Researcher: The target is Replication factor A protein 3 from Mucoromycotina, a subunit of the complex that coats single-stranded DNA. The site spans its C-terminal helical region, neighbouring strands and N-terminal tail.

Target sequence: MEKPTARINSALREKFVGQTVRVSGKMISLSGNTAVVESTDNGQILVHLNGESQWGTDYIEVIGQVEPDFTLKEFKTTNLGNDFNLELANKVVEYSQKCPDMFF

Starting 88-residue minibinder: MAKRYAFLSVEEIKKLGDVREYEEDDYRIFVFKVKDGDAEYNFLKIFDKKNDRLIMSARFVRRDDGVKSYSLARRISKGVAEFIEDVN

In silico complex, binder last:
Amino acid sequence: MEKPTARINSALREKFVGQTVRVSGKMISLSGNTAVVESTDNGQILVHLNGESQWGTDYIEVIGQVEPDFTLKEFKTTNLGNDFNLELANKVVEYSQKCPDMFF
Amino acid sequence: MAKRYAFLSVEEIKKLGDVREYEEDDYRIFVFKVKDGDAEYNFLKIFDKKNDRLIMSARFVRRDDGVKSYSLARRISKGVAEFIEDVN
Repeated sequence: MEKPTARINSALREKFVGQTVRVSGKMISLSGNTAVVESTDNGQILVHLNGESQWGTDYIEVIGQVEPDFTLKEFKTTNLGNDFNLELANKVVEYSQKCPDMFF
Repeated sequence: MAKRYAFLSVEEIKKLGDVREYEEDDYRIFVFKVKDGDAEYNFLKIFDKKNDRLIMSARFVRRDDGVKSYSLARRISKGVAEFIEDVN
């Protein structure tokens, strides 16, 4: 049975190494082939860019694979606009973990 | 189908059976499942506790044929929600 693409934050990366995940966050920096994203729990995540996505707003959702060093390998990025509530999005992460029968 | 559940009020959600309810300092959270045809819709909805307005909703859809999707709808501005949805 294939696992769904879980929505996680920076603290959860350890549990999801090797899996494709969704991370919402704030773009902190974008440089060369990498970006730094402040996740919904305020932890910073280094993202290895795929070279095709357009990081055009302050808030973004990254779909990517968690690497053994806890960086993300980007598959796709979606722009979330310039006004997004990280605290609320982190509640989605927290409560989805409390209800794994419904979200995993 | 999923659109009819996008804007449920707190009162409407409480009338559904089998709803998990959580309360935080400023938020009321509901987690519930709707089975409709060959799809199972799992919702996580966050309301502002002070005014009981919907401010965030996550939807996970699992279909009988194995297709899955996850969407995140955020803050309703003047009654309009935006959905972000992908299909695995």

Modeller: All effects on binding described here, like the structures, come from a prediction model and not from experiment. Each mutant is compared with the incumbent, the best design so far.

Researcher: Binder Y22, on strand 1, rests against target Y95 and C99. How does Y22F change binding?

Modeller: It leaves predicted binding about as is, so the starting design stays. Phenylalanine keeps both contacts, suggesting that the hydroxyl is dispensable.

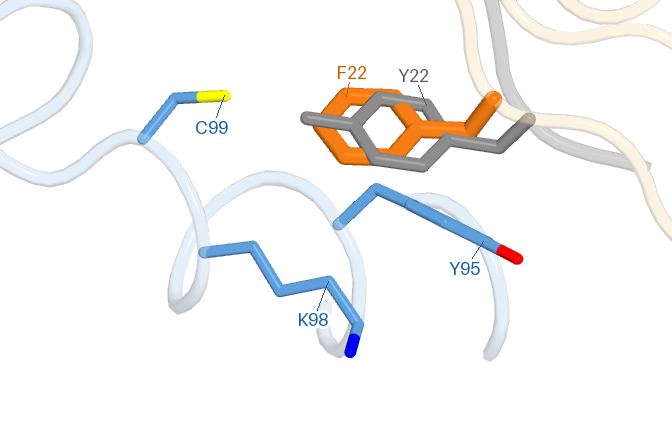
Y22F beside target Y95, K98 and C99, with the old side chain gray, the new one orange and target residues blue. Dashes in these pictures mark polar contacts in a single prediction; the discussion ignores those that don't recur across predictions.

Researcher: Binder I84, on strand 6, touches target L80. What does I84E do to the interaction?

Modeller: It loosens the modelled interaction. Glutamate finds no steady partner, the binder shifts, and its Y27 and I55 leave target L88. A charge probably suits the nonpolar leucine surface poorly.

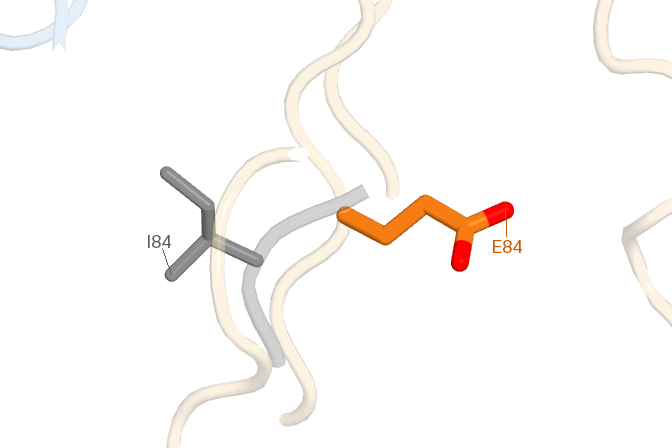
I84E, with the old binder overlaid on the new pose and no target residue near enough to draw.

Researcher: Binder Y70, on strand 5, lies against target R7. Does Y70D improve on the incumbent?

Modeller: No, predicted binding declines. Aspartate only grazes target R22, the pose moves, and binder D86 loses its salt bridge to that arginine. A short acid apparently cannot replace the broad ring, even near positive charges.

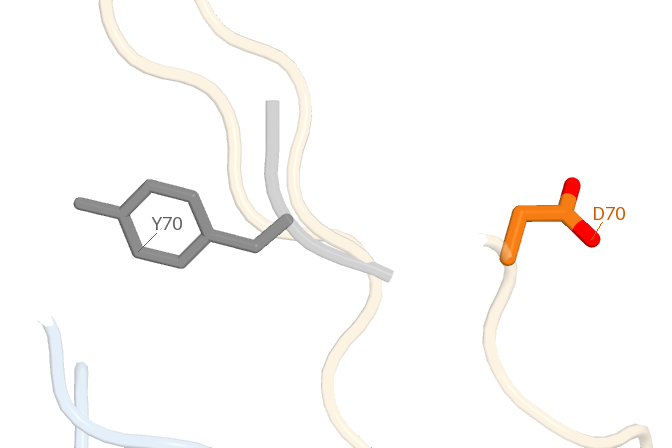
Y70D, with the old binder superimposed on the new pose.

Researcher: Binder F32, on strand 2, just brushes target M102. Do we lose affinity with F32E?

Modeller: No, predicted affinity is kept, and so is the incumbent. Glutamate makes no steady contact, so the original touch probably contributes little.

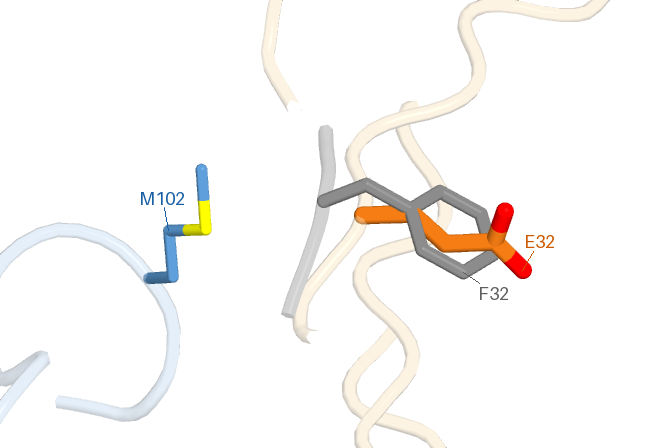
F32E near target M102.

Researcher: Binder D86, on strand 6, pairs with target R22 but sits near the like-charged target E61. Does D86L strengthen, weaken or preserve binding?

Modeller: Preserves it, by this estimate, and the incumbent stands. Leucine settles against target E61 and T78. New packing and relief from repulsion may offset the lost salt bridge.

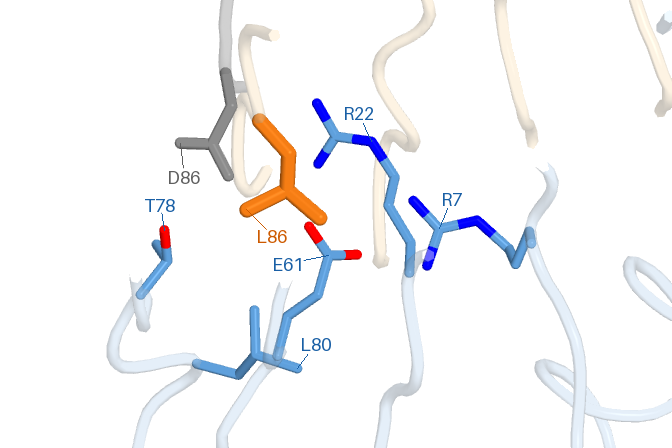
D86L among target R7, R22, E61, T78 and L80, with the old binder overlaid on the new pose.

Researcher: Binder I46, on strand 3, sits against target L88 and K91. How does I46E change binding?

Modeller: It erodes predicted binding severely, and the binder can no longer be placed reliably. The likely cause is the cost of burying a charge against leucine and the hydrocarbon stem of lysine.

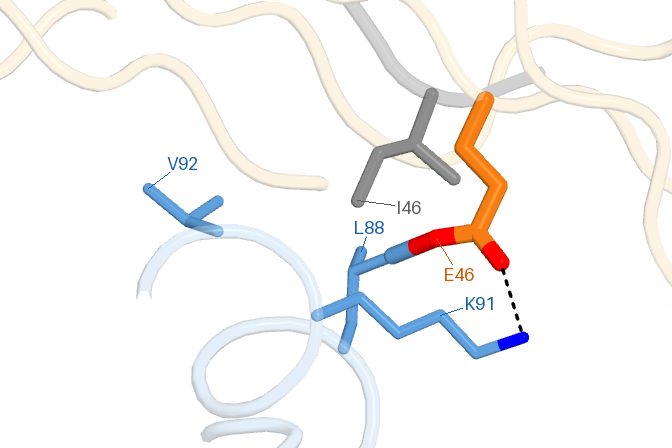
I46E with target L88, K91 and V92.

Researcher: Back to binder Y70, against target R7. What does Y70E do to the interaction?

Modeller: It loosens it in the prediction. Glutamate forms a salt bridge with target K76, but the binder shifts and gives up packing against target K91, M102 and F84. The new ion pair seems not to repay those losses.

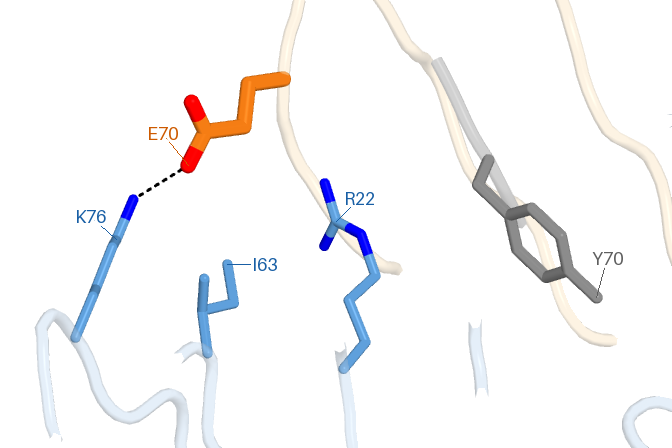
Y70E with target R22, I63 and K76, the old binder overlaid on the new pose.

Researcher: F32L replaces the binder ring that skims target M102. Is binding improved?

Modeller: No, computed binding is on a par, so the substitution is not kept. Leucine skims the same methionine. With both an acid and a hydrophobe tolerated, this position looks peripheral.

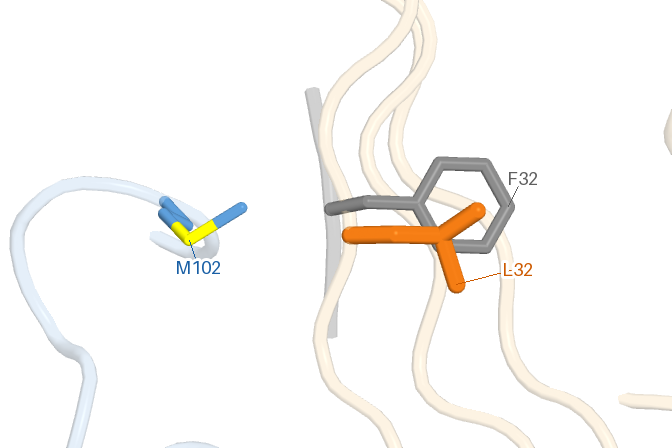
F32L near target M102.

Researcher: Binder R20, on strand 1, forms a salt bridge with target D101 and touches target M102. Does R20A cost affinity?

Modeller: Yes, predicted affinity falls sharply. Alanine holds neither partner, which suggests that arginine's charge, reach or both anchor this edge of the interface.

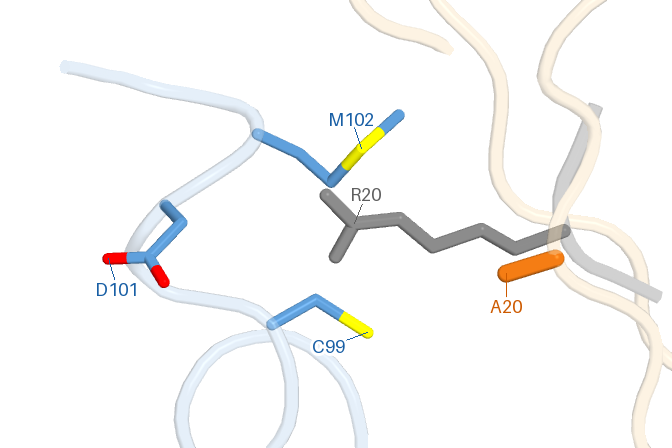
R20A with target C99, D101 and M102.

Researcher: What is your estimate for Y70L, which puts leucine where the binder's tyrosine meets target R7?

Modeller: It weakens binding, by this estimate. Leucine has no steady contact, and the pose shifts again. Since two acids and an aliphatic side chain all fall short, the flat ring or its polar group may be what counts.

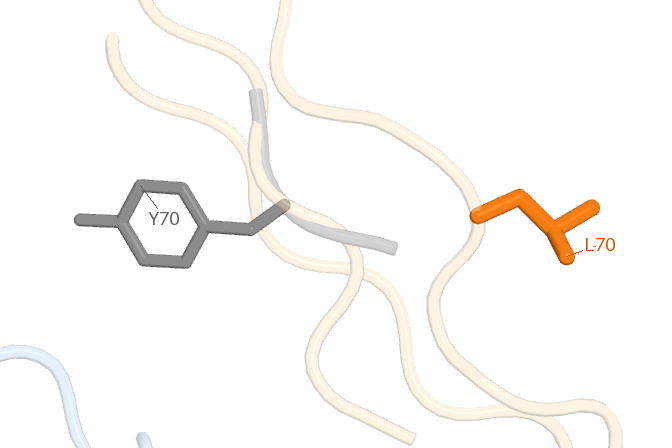
Y70L, with the old binder superimposed on the new pose.

Researcher: One mutant combines E24R, K68A, L72K and I84V. Binder E24, in a loop, forms a salt bridge with target K91 and a hydrogen bond with target Y95. On strand 5, K68 touches target P4 and L72 touches target R7 and F84, while binder I84 meets target L80. How does binding change?

Modeller: Predicted binding erodes badly. In a shifted pose, binder R24 still bonds to target Y95 but has no salt bridge, and the other three have no steady contact. Reversed charge and lost packing may both contribute, but no substitution can be singled out.

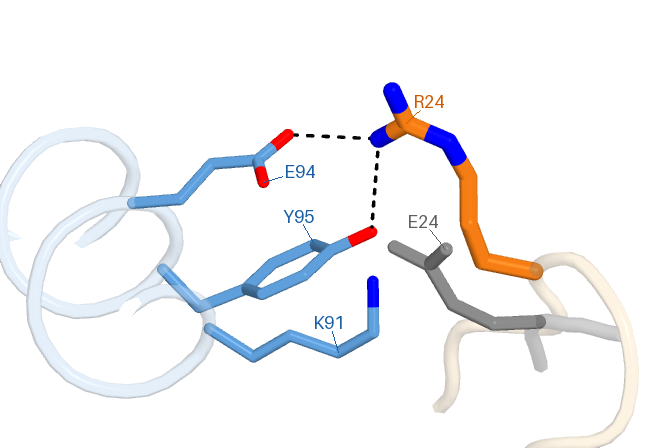
E24R with target K91, E94 and Y95.

Researcher: Binder V87, on strand 6, has no steady target contact. What does V87P do to the interaction?

Modeller: It tightens the modelled interaction, and this mutant becomes the incumbent. Proline rests against target K76, while binder Y70 gains hydrogen bonds to target S96 and, through its backbone, to target R7 and R22. Proline's rigidity may help seat this end of the sheet.

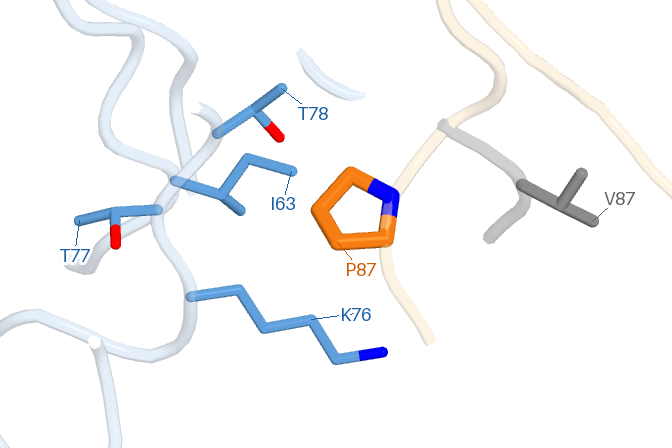
V87P with target I63, K76, T77 and T78, the old binder overlaid on the new pose.

Researcher: Binder D26 sits in a loop without a steady target partner. Does D26K improve on the new incumbent?

Modeller: No, predicted binding declines. Lysine finds no partner either. Elsewhere contacts are traded, with binder L44 gaining target K91 and losing target F103, but nothing at the substituted position explains the result.

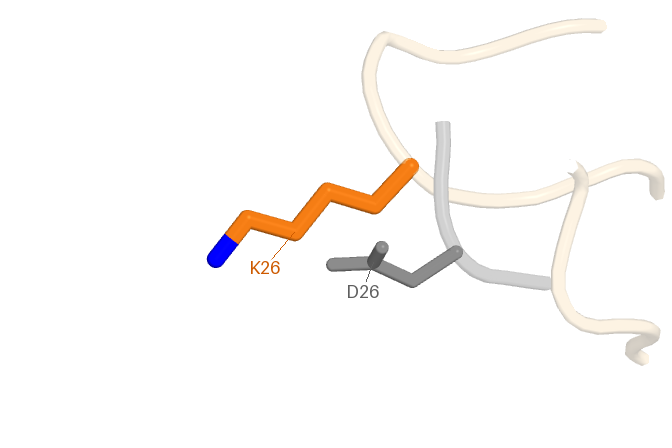
D26K, with no target residue near enough to draw.

Researcher: Now D26K comes with Y70H, R74S and D86S. In the incumbent, D26 is free of the target, Y70 engages target R7, R22, S96 and F103, R74 on strand 5 touches target L80, and D86 pairs with target R22. Do we lose affinity?

Modeller: No, we gain predicted affinity, and all four are carried forward. Binder H70 touches target P4 and hydrogen-bonds to target R22. Binder S86 hydrogen-bonds to target R22 and E61, S74 meets target F84, and K26 remains free. Plausibly, histidine preserves a polar ring while serine turns a repulsion into a hydrogen bond. The credit stays with the group, although D26K alone is unfavorable.

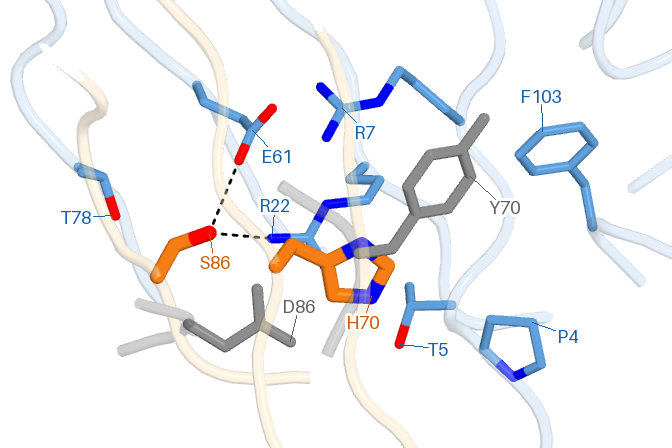
Y70H and D86S among target P4, T5, R7, R22, E61, T78 and F103.

Researcher: Binder E24 still holds target K91 and Y95, close to the like-charged target E94. Does E24N strengthen, weaken or preserve binding?

Modeller: Weakens it greatly, by this estimate, leaving no trustworthy placement of the binder. Asparagine is shorter and neutral, so the salt bridge and glutamate's reach probably outweigh any repulsion.

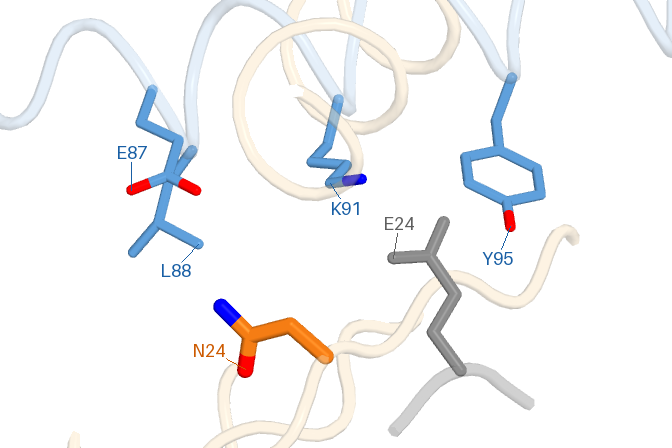
E24N overlaid on the earlier design's pose, with target E87, L88, K91 and Y95.

Researcher: Binder K68 has no steady target contact in this incumbent. How does K68I change binding?

Modeller: It boosts predicted binding and joins the incumbent. Isoleucine lies along target E2, K3 and P4, while neighbouring binder V67 gives up its contacts with that tail. A branched hydrophobe probably fits there better than a flexible, charged lysine.

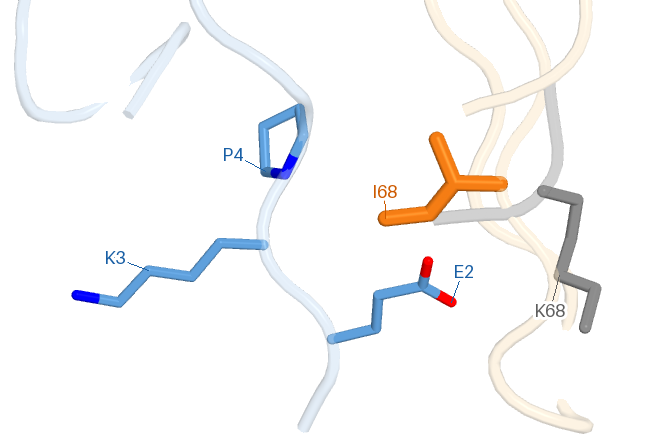
K68I with target E2, K3 and P4.

Researcher: Take V31W, N42A, I55F and I84F together. Binder V31, on strand 2, nestles among target C99, M102 and F103, and N42, on strand 3, bonds to the backbone of target M102. Binder I55, on strand 4, touches target L88, and I84 touches target L80. What happens to the interaction?

Modeller: It loosens greatly in the prediction. The pose shifts: W31 loses target C99, A42 trades the hydrogen bond for contact with target F104, F55 keeps target L88, and binder F84 has no steady partner. The larger rings may crowd a close fit, but the four effects cannot be separated.

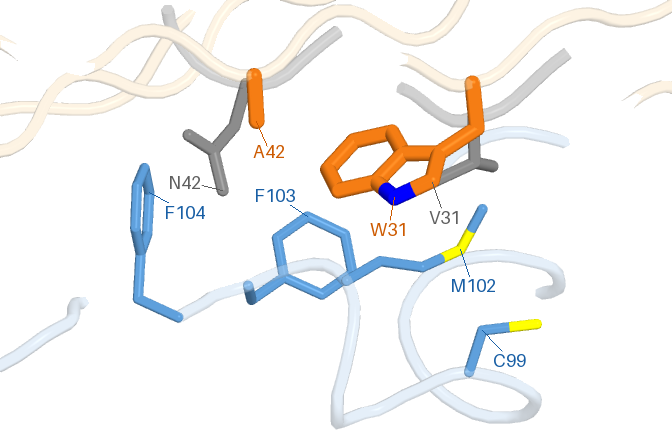
V31W and N42A with target C99, M102, F103 and F104.

Researcher: Binder N51 is a loop residue with no steady target contact. Does N51G improve binding?

Modeller: No, computed binding declines. Glycine makes no steady contact either, while binder I46 loses target K91 and binder L72 loses target R7. A floppier loop is possible, but the contacts do not establish the cause.

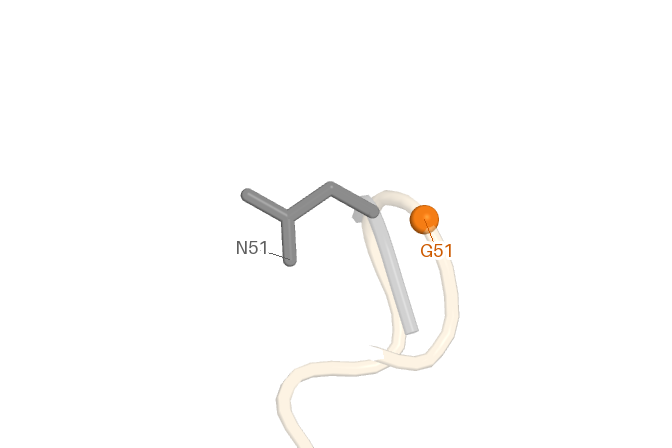
N51G, with no target residue near enough to draw.

Researcher: Which design is best overall?

Modeller: The one carrying D26K, K68I, Y70H, R74S, D86S and V87P. It is predicted to bind far better than the start, with a confidently modelled interface.

Final sequence: MAKRYAFLSVEEIKKLGDVREYEEDKYRIFVFKVKDGDAEYNFLKIFDKKNDRLIMSARFVRRDDGVISHSLASRISKGVAEFIESPN

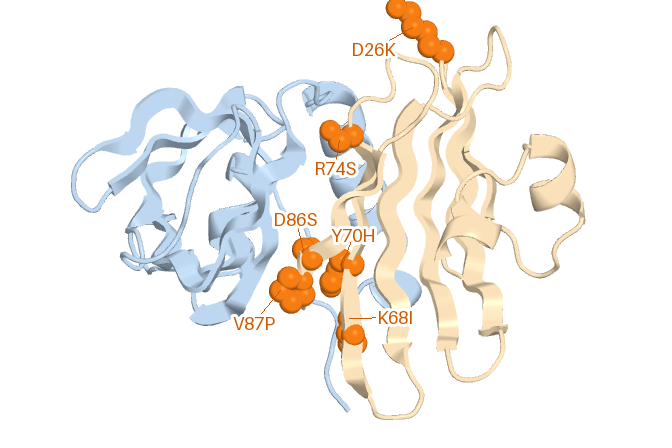
The final complex, with the target pale blue, the binder pale orange and side chains that differ from the start as orange spheres.

Researcher: What does this target want from a binder?

Modeller: The predictions favor a nonpolar sheet face against target L88, V92, Y95, M102 and F103, supplied by binder residues such as Y27, I29, V31, L44, I55 and M56. Binder position 46 favors a hydrophobe beside target K91, and position 22 accepts tyrosine or phenylalanine. Long, charged side chains flank this patch: binder R20 for target D101, and binder E24 for target K91.

Toward the target's strands and tail, they favor a binder with isoleucine at 68 and 84, proline at 87 and a polar aromatic ring at 70. Position 86 needs no charge, and serine there can bridge target R22 and E61. Position 32 is tolerant.

They disfavor acids at binder positions 46, 70 and 84, removing either flanking salt bridge, and the combination of bulkier rings at 31, 55 and 84 with alanine at 42. Loops also call for care, since single substitutions at binder positions 26 and 51 lower predicted binding without any steady target contact of their own.